Side-chain changes in a minibinder against L-fucose mutarotase

Covering a protein surface strips water from its oily and polar groups alike. The chosen site on L-fucose mutarotase from Chloroflexota mixes aromatic and aliphatic side chains with charged ones, so a binder must fit the former without stranding the latter. All structures and binding changes described here are computed from modelled interfaces, not measured.

Target sequence: MRTYGLVINLNDDPKVISEYKKFHKSVWPKVKSDIIDSGITQMKIFIFEATLFMYLEASEDFDFSLLANASKETKEWNKLMSILQVPVSSVKPGEWWHQLEKVYDLKW

Starting binder, with three helices and a C-terminal tail in its 78 residues: GKYKKIVKEFLTKLILYILEYLHERKEKGEEVDVAEALILAFRKVFKEKASSPDDTEALKEAFEEIFKKLMRAPPSFV

Here is the predicted structure of the unmutated complex.
């Protein structure tokens, strides 16, 4: 099992933040199935102000490059999310969500 | 400054109209096209608010920012 922490911002507008939350109360079914089929076994997204934190658990053979095989519906979802989201200033070229350094694991 | 604030206001307005359009399409059981929604949102804002050269330029900049995101939309989770 692999674990990841990721961070991104939302557009800092109360209506945009509210709409982001609304979309995630009823994620499009094909988007959800595409996430599961990629090898992601847990996904939790948290928010503080306009900053989103994502916690993932994934299978040992998971790699983020597998998400490139998304369906047409998931690609439209990603376009929608991209207009609401603002990458943090420290993202690497080709990153959208920034991967955080794991600094502690209870299993250590 | 004032110009950057106007761009940010148009950016938010375009986003909110895109969301409204997409909500209406999903309620009707129709396919979603985010790029089409952007074009429709731009037309609507332009008719409502493009009253000066500075407003028009700021709206164009906000549109371009969203358009770049749509053309570069990387694989993301949500």
């Amino acid at each position: 099992m692999r674990t990841y922490g990721l961070v991104i911002n939302l557009n800092d507008d109360p209506k945009v933040i509210s709409e982001y939350k609304k979309f995630h109360k009823s994620v499009w079914p094909k988007v959800k199935s595409d996430i599961i089929d990629s090898g992601i076994t847990q996904m939790k997204i948290f928010i503080f102000e306009a900053t989103l934190f994502m916690y993932l658990e994934a299978s040992e053979d998971f790699d983020f490059s597998l998400l490139a095989n998304a369906s047409k519906e998931t690609k439209e979802w990603n376009k929608l999310m991209s207009i609401l989201q603002v990458p943090v200033s420290s993202v690497k070229p080709g990153e959208w969500w920034h991967q955080l350094e794991k600094v502690y694991d209870l299993k250590w | 400054g004032k110009y950057k604030k106007i761009v940010k206001e148009f950016l938010t307005k375009l986003i909110l109209y895109i969301l409204e359009y997409l909500h209406e399409r999903k309620e009707k059981g129709e396919e979603v096209d985010v790029a089409e929604a952007l074009i429709l949102a731009f037309r609507k804002v332009f008719k409502e608010k493009a009253s000066s050269p500075d407003d028009t330029e700021a709206l164009k900049e906000a549109f371009e920012e969203i358009f770049k995101k749509l053309m570069r939309a990387p694989p993301s989770f949500v």

Each design alters the running best, initially this starting binder. Residues belong to the binder unless marked as the target's.

The first design combines E31R in a loop with K69R in helix 3, and predicted binding is about the same. K69 hydrogen-bonds to the backbone of target S82 and Q85 and lies against target W96. Arginine keeps the W96 contact and finds other partners, including target N11 and the I83 backbone, while R31 sits near the like charge of target K72. Neither change is kept.

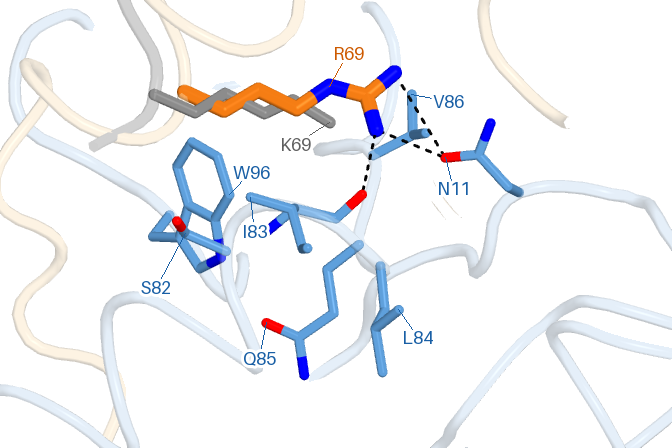
K69R beside target N11, S82, I83 and W96, with the old side chain gray, the new one orange and target residues blue. Here and below, any dashes link polar atoms that lie close in one sampled model; a bond that most other predictions lack is treated as absent in the text.

I18V in helix 1 and F77M in the tail together leave predicted binding essentially level. Valine still reaches target I83. F77 occupies a nonpolar pocket lined by target M43, M54, L56, F64 and L67, whereas methionine settles against target N78, S82 and W96, perhaps trading one surface for another. The running best stands.

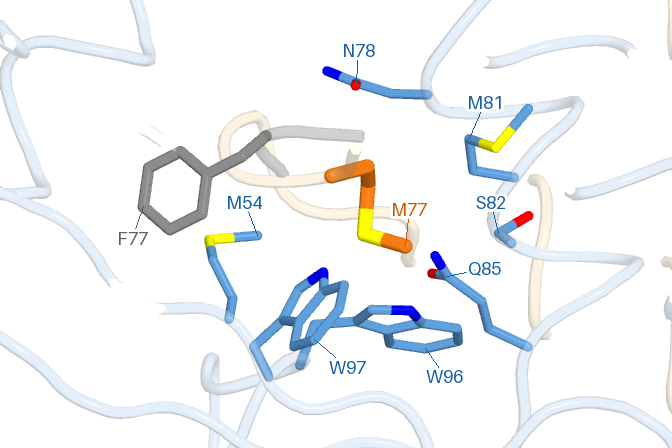
F77M with target M54, N78, S82 and W96.

With V34P in helix 2 and L70F in helix 3, the design is a much poorer predicted binder and is dropped. V34 hydrogen-bonds through its backbone to target E76 and nestles against target K79 and L80. Proline, which has no amide hydrogen, loses that bond and most of the contact. F70 retains the leucine's neighbours, target K79 and I83, so proline is the likelier cause, though neither change is tested alone.

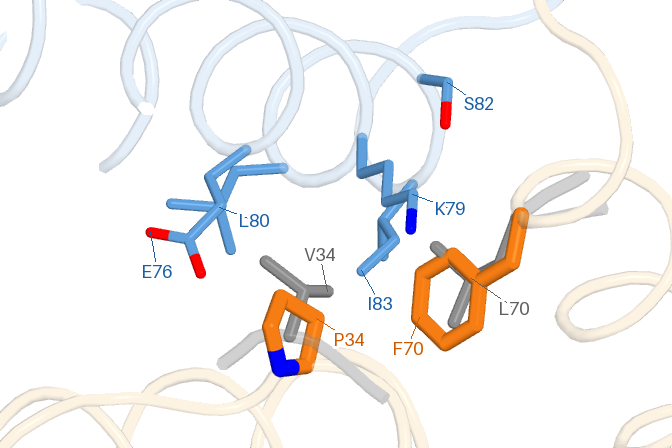
L70F and V34P near target E76, K79, L80 and I83.

Pairing K69W with the tail change P74M is predicted to diminish binding sharply. Both original residues touch target W96, and the lysine also bonds to target backbone. The altered binder cannot be placed reliably, so no new contacts explain the loss, and both changes are discarded.

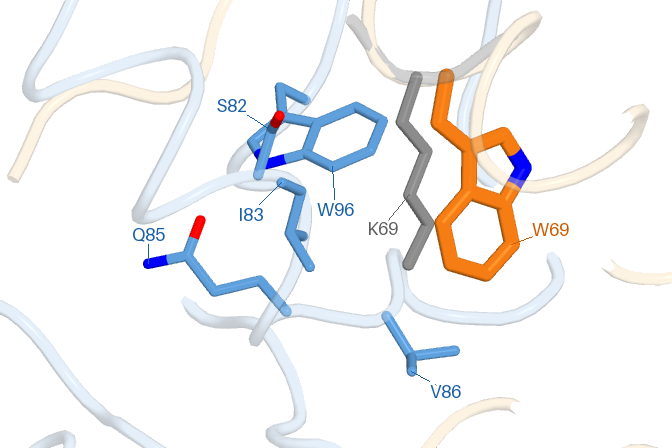
K69W with target S82, Q85 and W96.

P75G, in the tail, makes little difference to predicted binding. The proline ring rests on target L67 and A68, which glycine only grazes, while V78 gains contact with target I35. The ring appears dispensable here, but the change is not adopted.

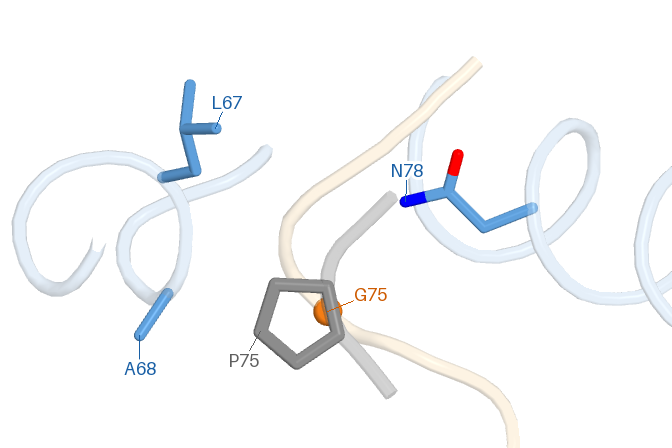
P75G near target L67, A68 and N78.

K69E alone gives a far poorer predicted binder. Glutamate holds no lasting contact with the target, and I66 loses target I83. Lysine's ammonium group can donate hydrogen bonds to backbone carbonyls, whereas a carboxylate cannot and is probably repelled by them. K69 stays.

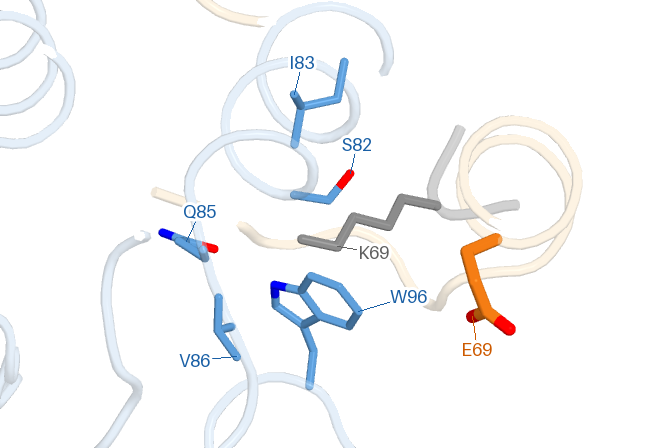
K69E with target S82, Q85 and W96.

L70V is predicted to boost binding. Leucine touches target K79 and I83, and the shorter valine keeps only K79. In helix 1, H23 adds close contact with target E19 and leaves target K22. A smaller side chain may let the helices seat better, although the contacts do not establish this. The design becomes the running best.

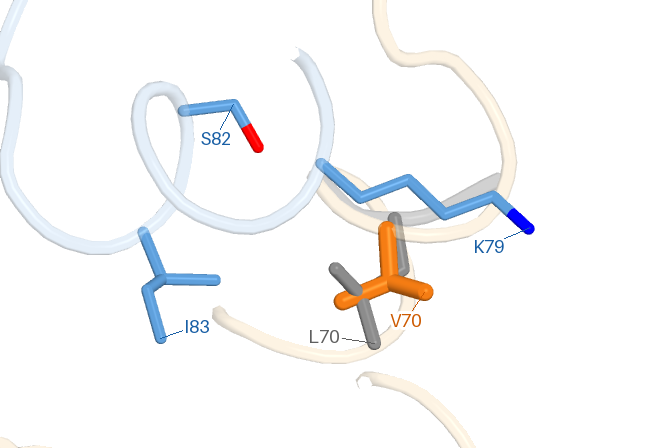
L70V beside target K79, S82 and I83.

D33S, in the loop before helix 2, yields a poorer predicted binder and is set aside. Serine removes a negative charge close to target E76, which might seem helpful. However, H23 loses its hydrogen bond and packing with target E19, possibly outweighing that relief and the new contacts elsewhere on helix 1.

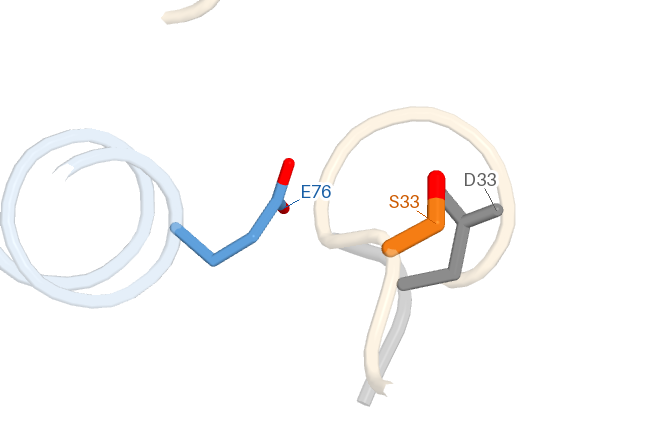
D33S near target E76.

Combining T12Y in helix 1 with A73K in the tail is predicted to diminish binding. Tyrosine keeps the threonine's contact with target D13 and adds target N11, while neither residue at 73 engages the target steadily. The contacts do not account for the loss, and the pair is left behind.

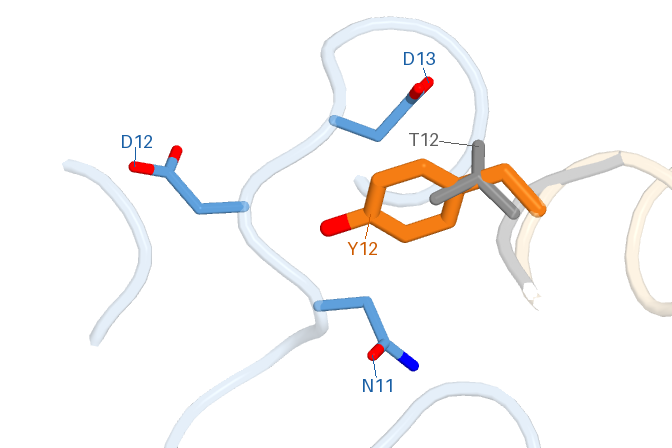
T12Y with target N11, D12 and D13.

The design carrying K69V and F77Q is a much poorer predicted binder. Valine still meets target W96 but cannot make the lysine's hydrogen bonds. In the running best's model, F77 lies outside its earlier pocket and only brushes the target, whereas Q77 enters among target M54, F64 and L67. Both the lost bonds and a polar amide in oily surroundings could be costly, and neither change is retained.

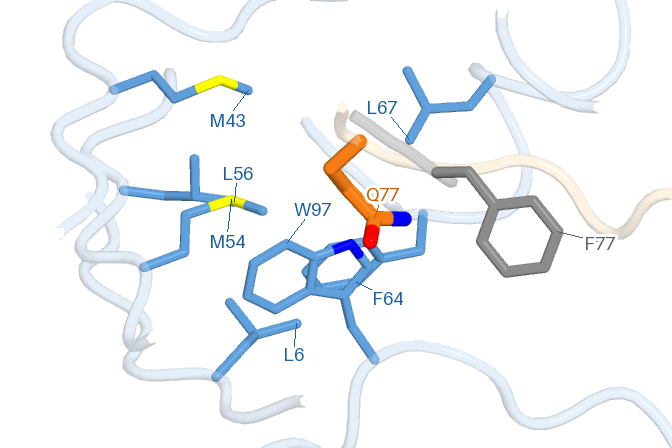
F77Q with target M54, F64 and L67, the old binder laid onto the new pose.

F77K by itself is predicted to diminish binding. Lysine skims target L67 and N78, hardly engaging more than the phenylalanine did. E31 gains a salt bridge to target K72, but H23 and V34 lose packing with target E19 and E76, respectively. A charge may suit this largely nonpolar region poorly, and F77 remains.

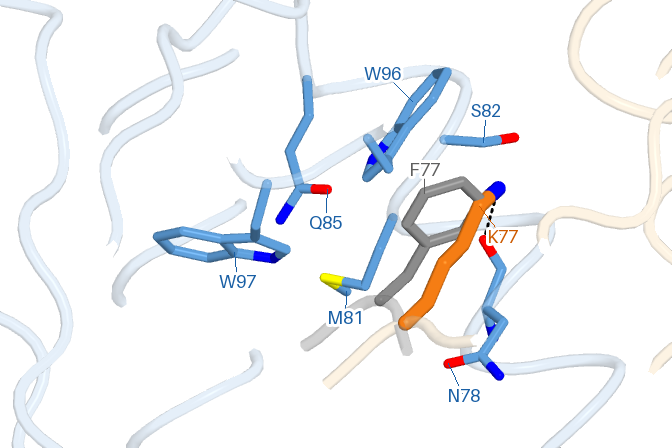
F77K near target N78, W96 and W97.

A35G, in helix 2, leaves predicted binding much as it was. Both residues make only glancing contact with target E76, so the methyl group probably contributes little to the interface. The running best is unchanged.

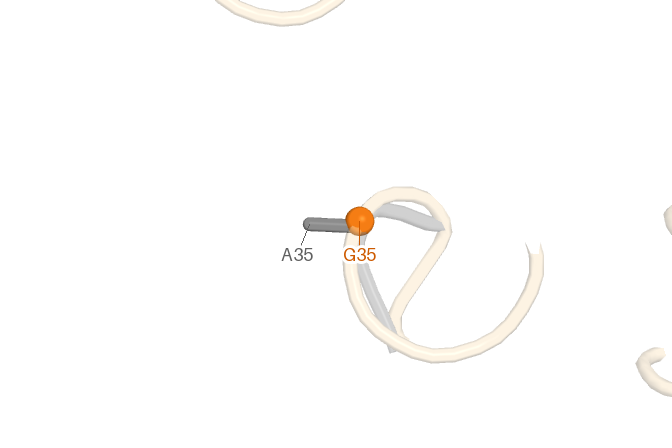
A35G, with no target residue close enough to be drawn.

T12Q with V34R makes a far poorer predicted binder, and neither is carried forward. T12 touches target D13, and V34 fits against target E76, K79 and L80. Arginine could crowd that spot and bring like charge near K79, but the complex is modelled too uncertainly to confirm this or separate the changes.

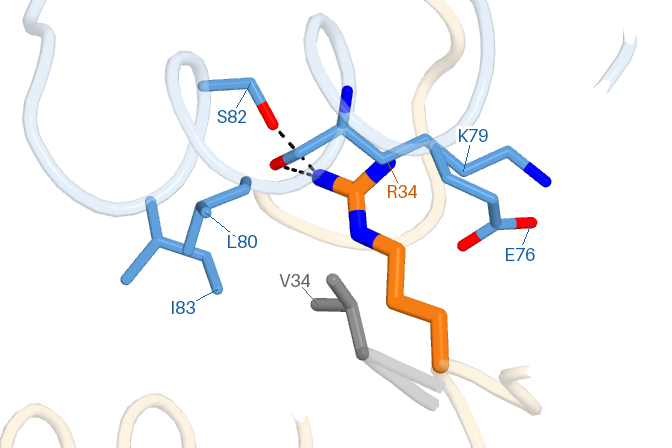
V34R with target E76, K79 and L80.

The adjacent loop changes V32L and D33S produce a better predicted binder, which becomes the running best. V32 touches target W28 and E76, whereas leucine has no persistent partner. Serine again removes the charge near target E76, and V34 gains target I83. Since D33S alone fared worse on the same parent, L32 makes the difference in this pairing, perhaps by reshaping the loop.

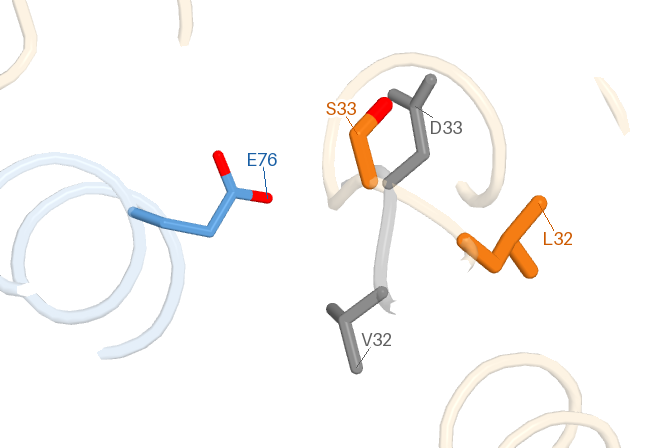
V32L and D33S near target E76, the old binder laid onto the new pose.

L19V in helix 1, together with K69L, is predicted to diminish binding. Valine keeps target E19 and F23 but no longer reaches target L84. L69 lies against target I83 and W96 without the lysine's hydrogen bonds, again suggesting that nonpolar contact cannot replace them, though L19V may share the cost. Both are dropped.

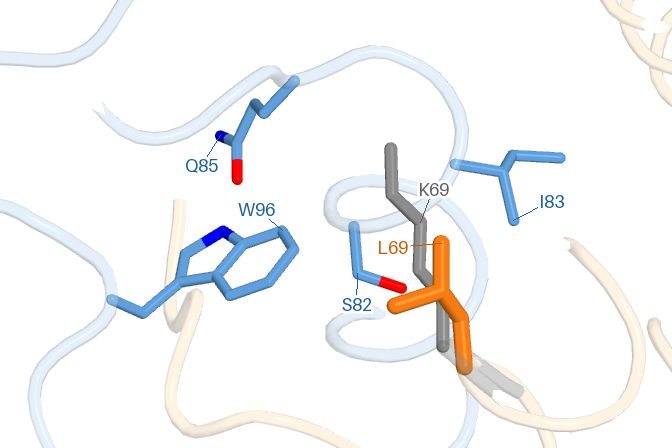
K69L with target S82, I83, Q85 and W96.

L19I and the C-terminal change V78L are together predicted to boost binding. Isoleucine preserves contact with target E19, F23 and L84. L78 keeps target H24, M43 and I45, exchanges M54 for V27, I35 and W77, and adds a backbone hydrogen bond to target Y20. R72 in helix 3 also engages target W96 and the E95 backbone. Fuller filling of the pocket around residue 78 is a plausible explanation, though neither change is isolated. Both enter the running best.

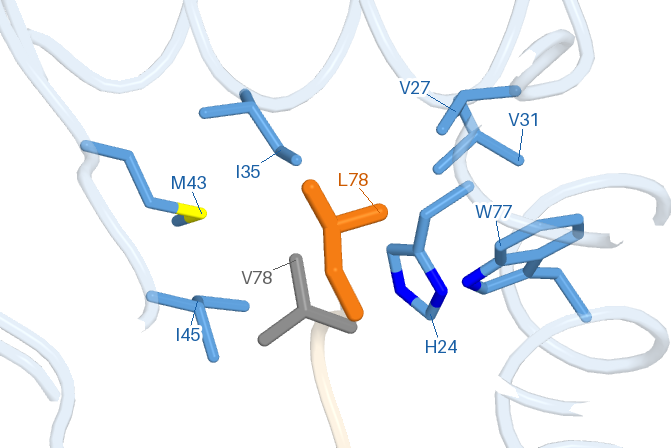
V78L among target H24, V27, I35, M43, I45 and W77.

P75G combined with F77Q is a much poorer predicted binder and is not kept. Position 75 makes only light contact either way. F77 now sits among target I40, M43, M54, F64 and L67, with backbone hydrogen bonds to target W77 and N78, and glutamine retains just M54 and L67. The earlier tolerance of P75G points toward the lost aromatic ring, although that test used a different parent.

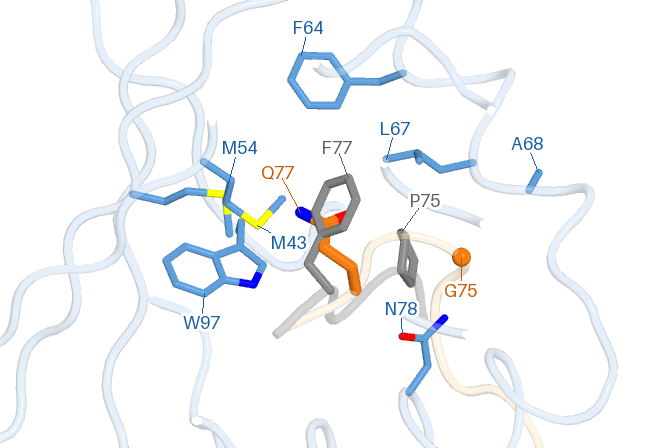
F77Q and P75G with target M43, M54, F64 and L67.

K69A with R72K is predicted to diminish binding greatly, so the running best stands. Alanine manages a backbone hydrogen bond to target S82 but loses the lysine's side-chain bonds and its contact with target W96. K72 holds neither target E95 nor W96, and S76 comes away from target N78 and M81. Helix 3 and the tail seem to loosen together.

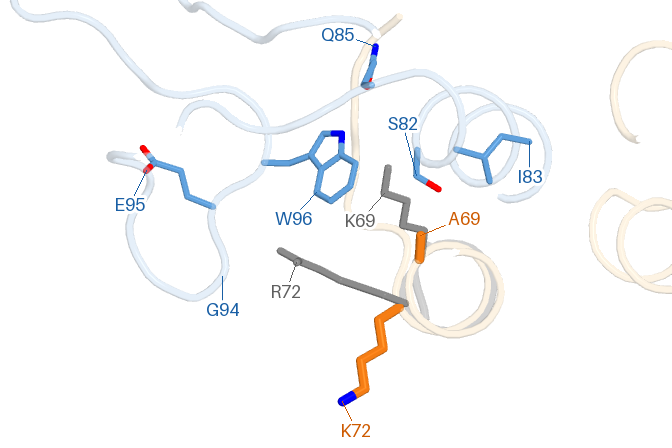
K69A and R72K near target S82, Q85, E95 and W96.

The best design overall carries L19I, V32L, D33S, L70V and V78L. It is a far better predicted binder than the start, and its interface is modelled with confidence.

Final sequence: GKYKKIVKEFLTKLILYIIEYLHERKEKGEELSVAEALILAFRKVFKEKASSPDDTEALKEAFEEIFKKVMRAPPSFL

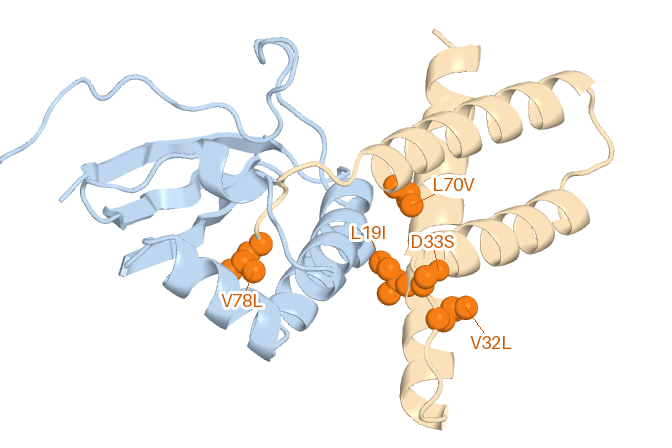
The final complex, with the target pale blue, the binder pale orange and side chains that differ from the start as orange spheres.

The predictions favor a binder whose tail fills the target's nonpolar pockets, with phenylalanine at 77 against target M43, M54, F64 and L67, and leucine at 78 against target V27, I35 and I45. Methionine appears tolerable at 77, while designs with lysine or glutamine there fare worse. Position 69 calls for a long, positive hydrogen-bond donor, lysine or possibly arginine, facing the target backbone around S82 to Q85. Acidic and nonpolar replacements are best avoided, although only glutamate is tested alone. R72 supports this region at target E95 and W96.

Elsewhere, the models prefer valine to leucine at 70, and at 34 a compact nonpolar residue with a free backbone amide, rather than proline or arginine. Helix 1 suits isoleucine or leucine at 19 against target F23 and L84, with H23 hydrogen-bonded to target E19. Removing the negative charge at 33 is favored only alongside L32, so those changes are best taken as a pair.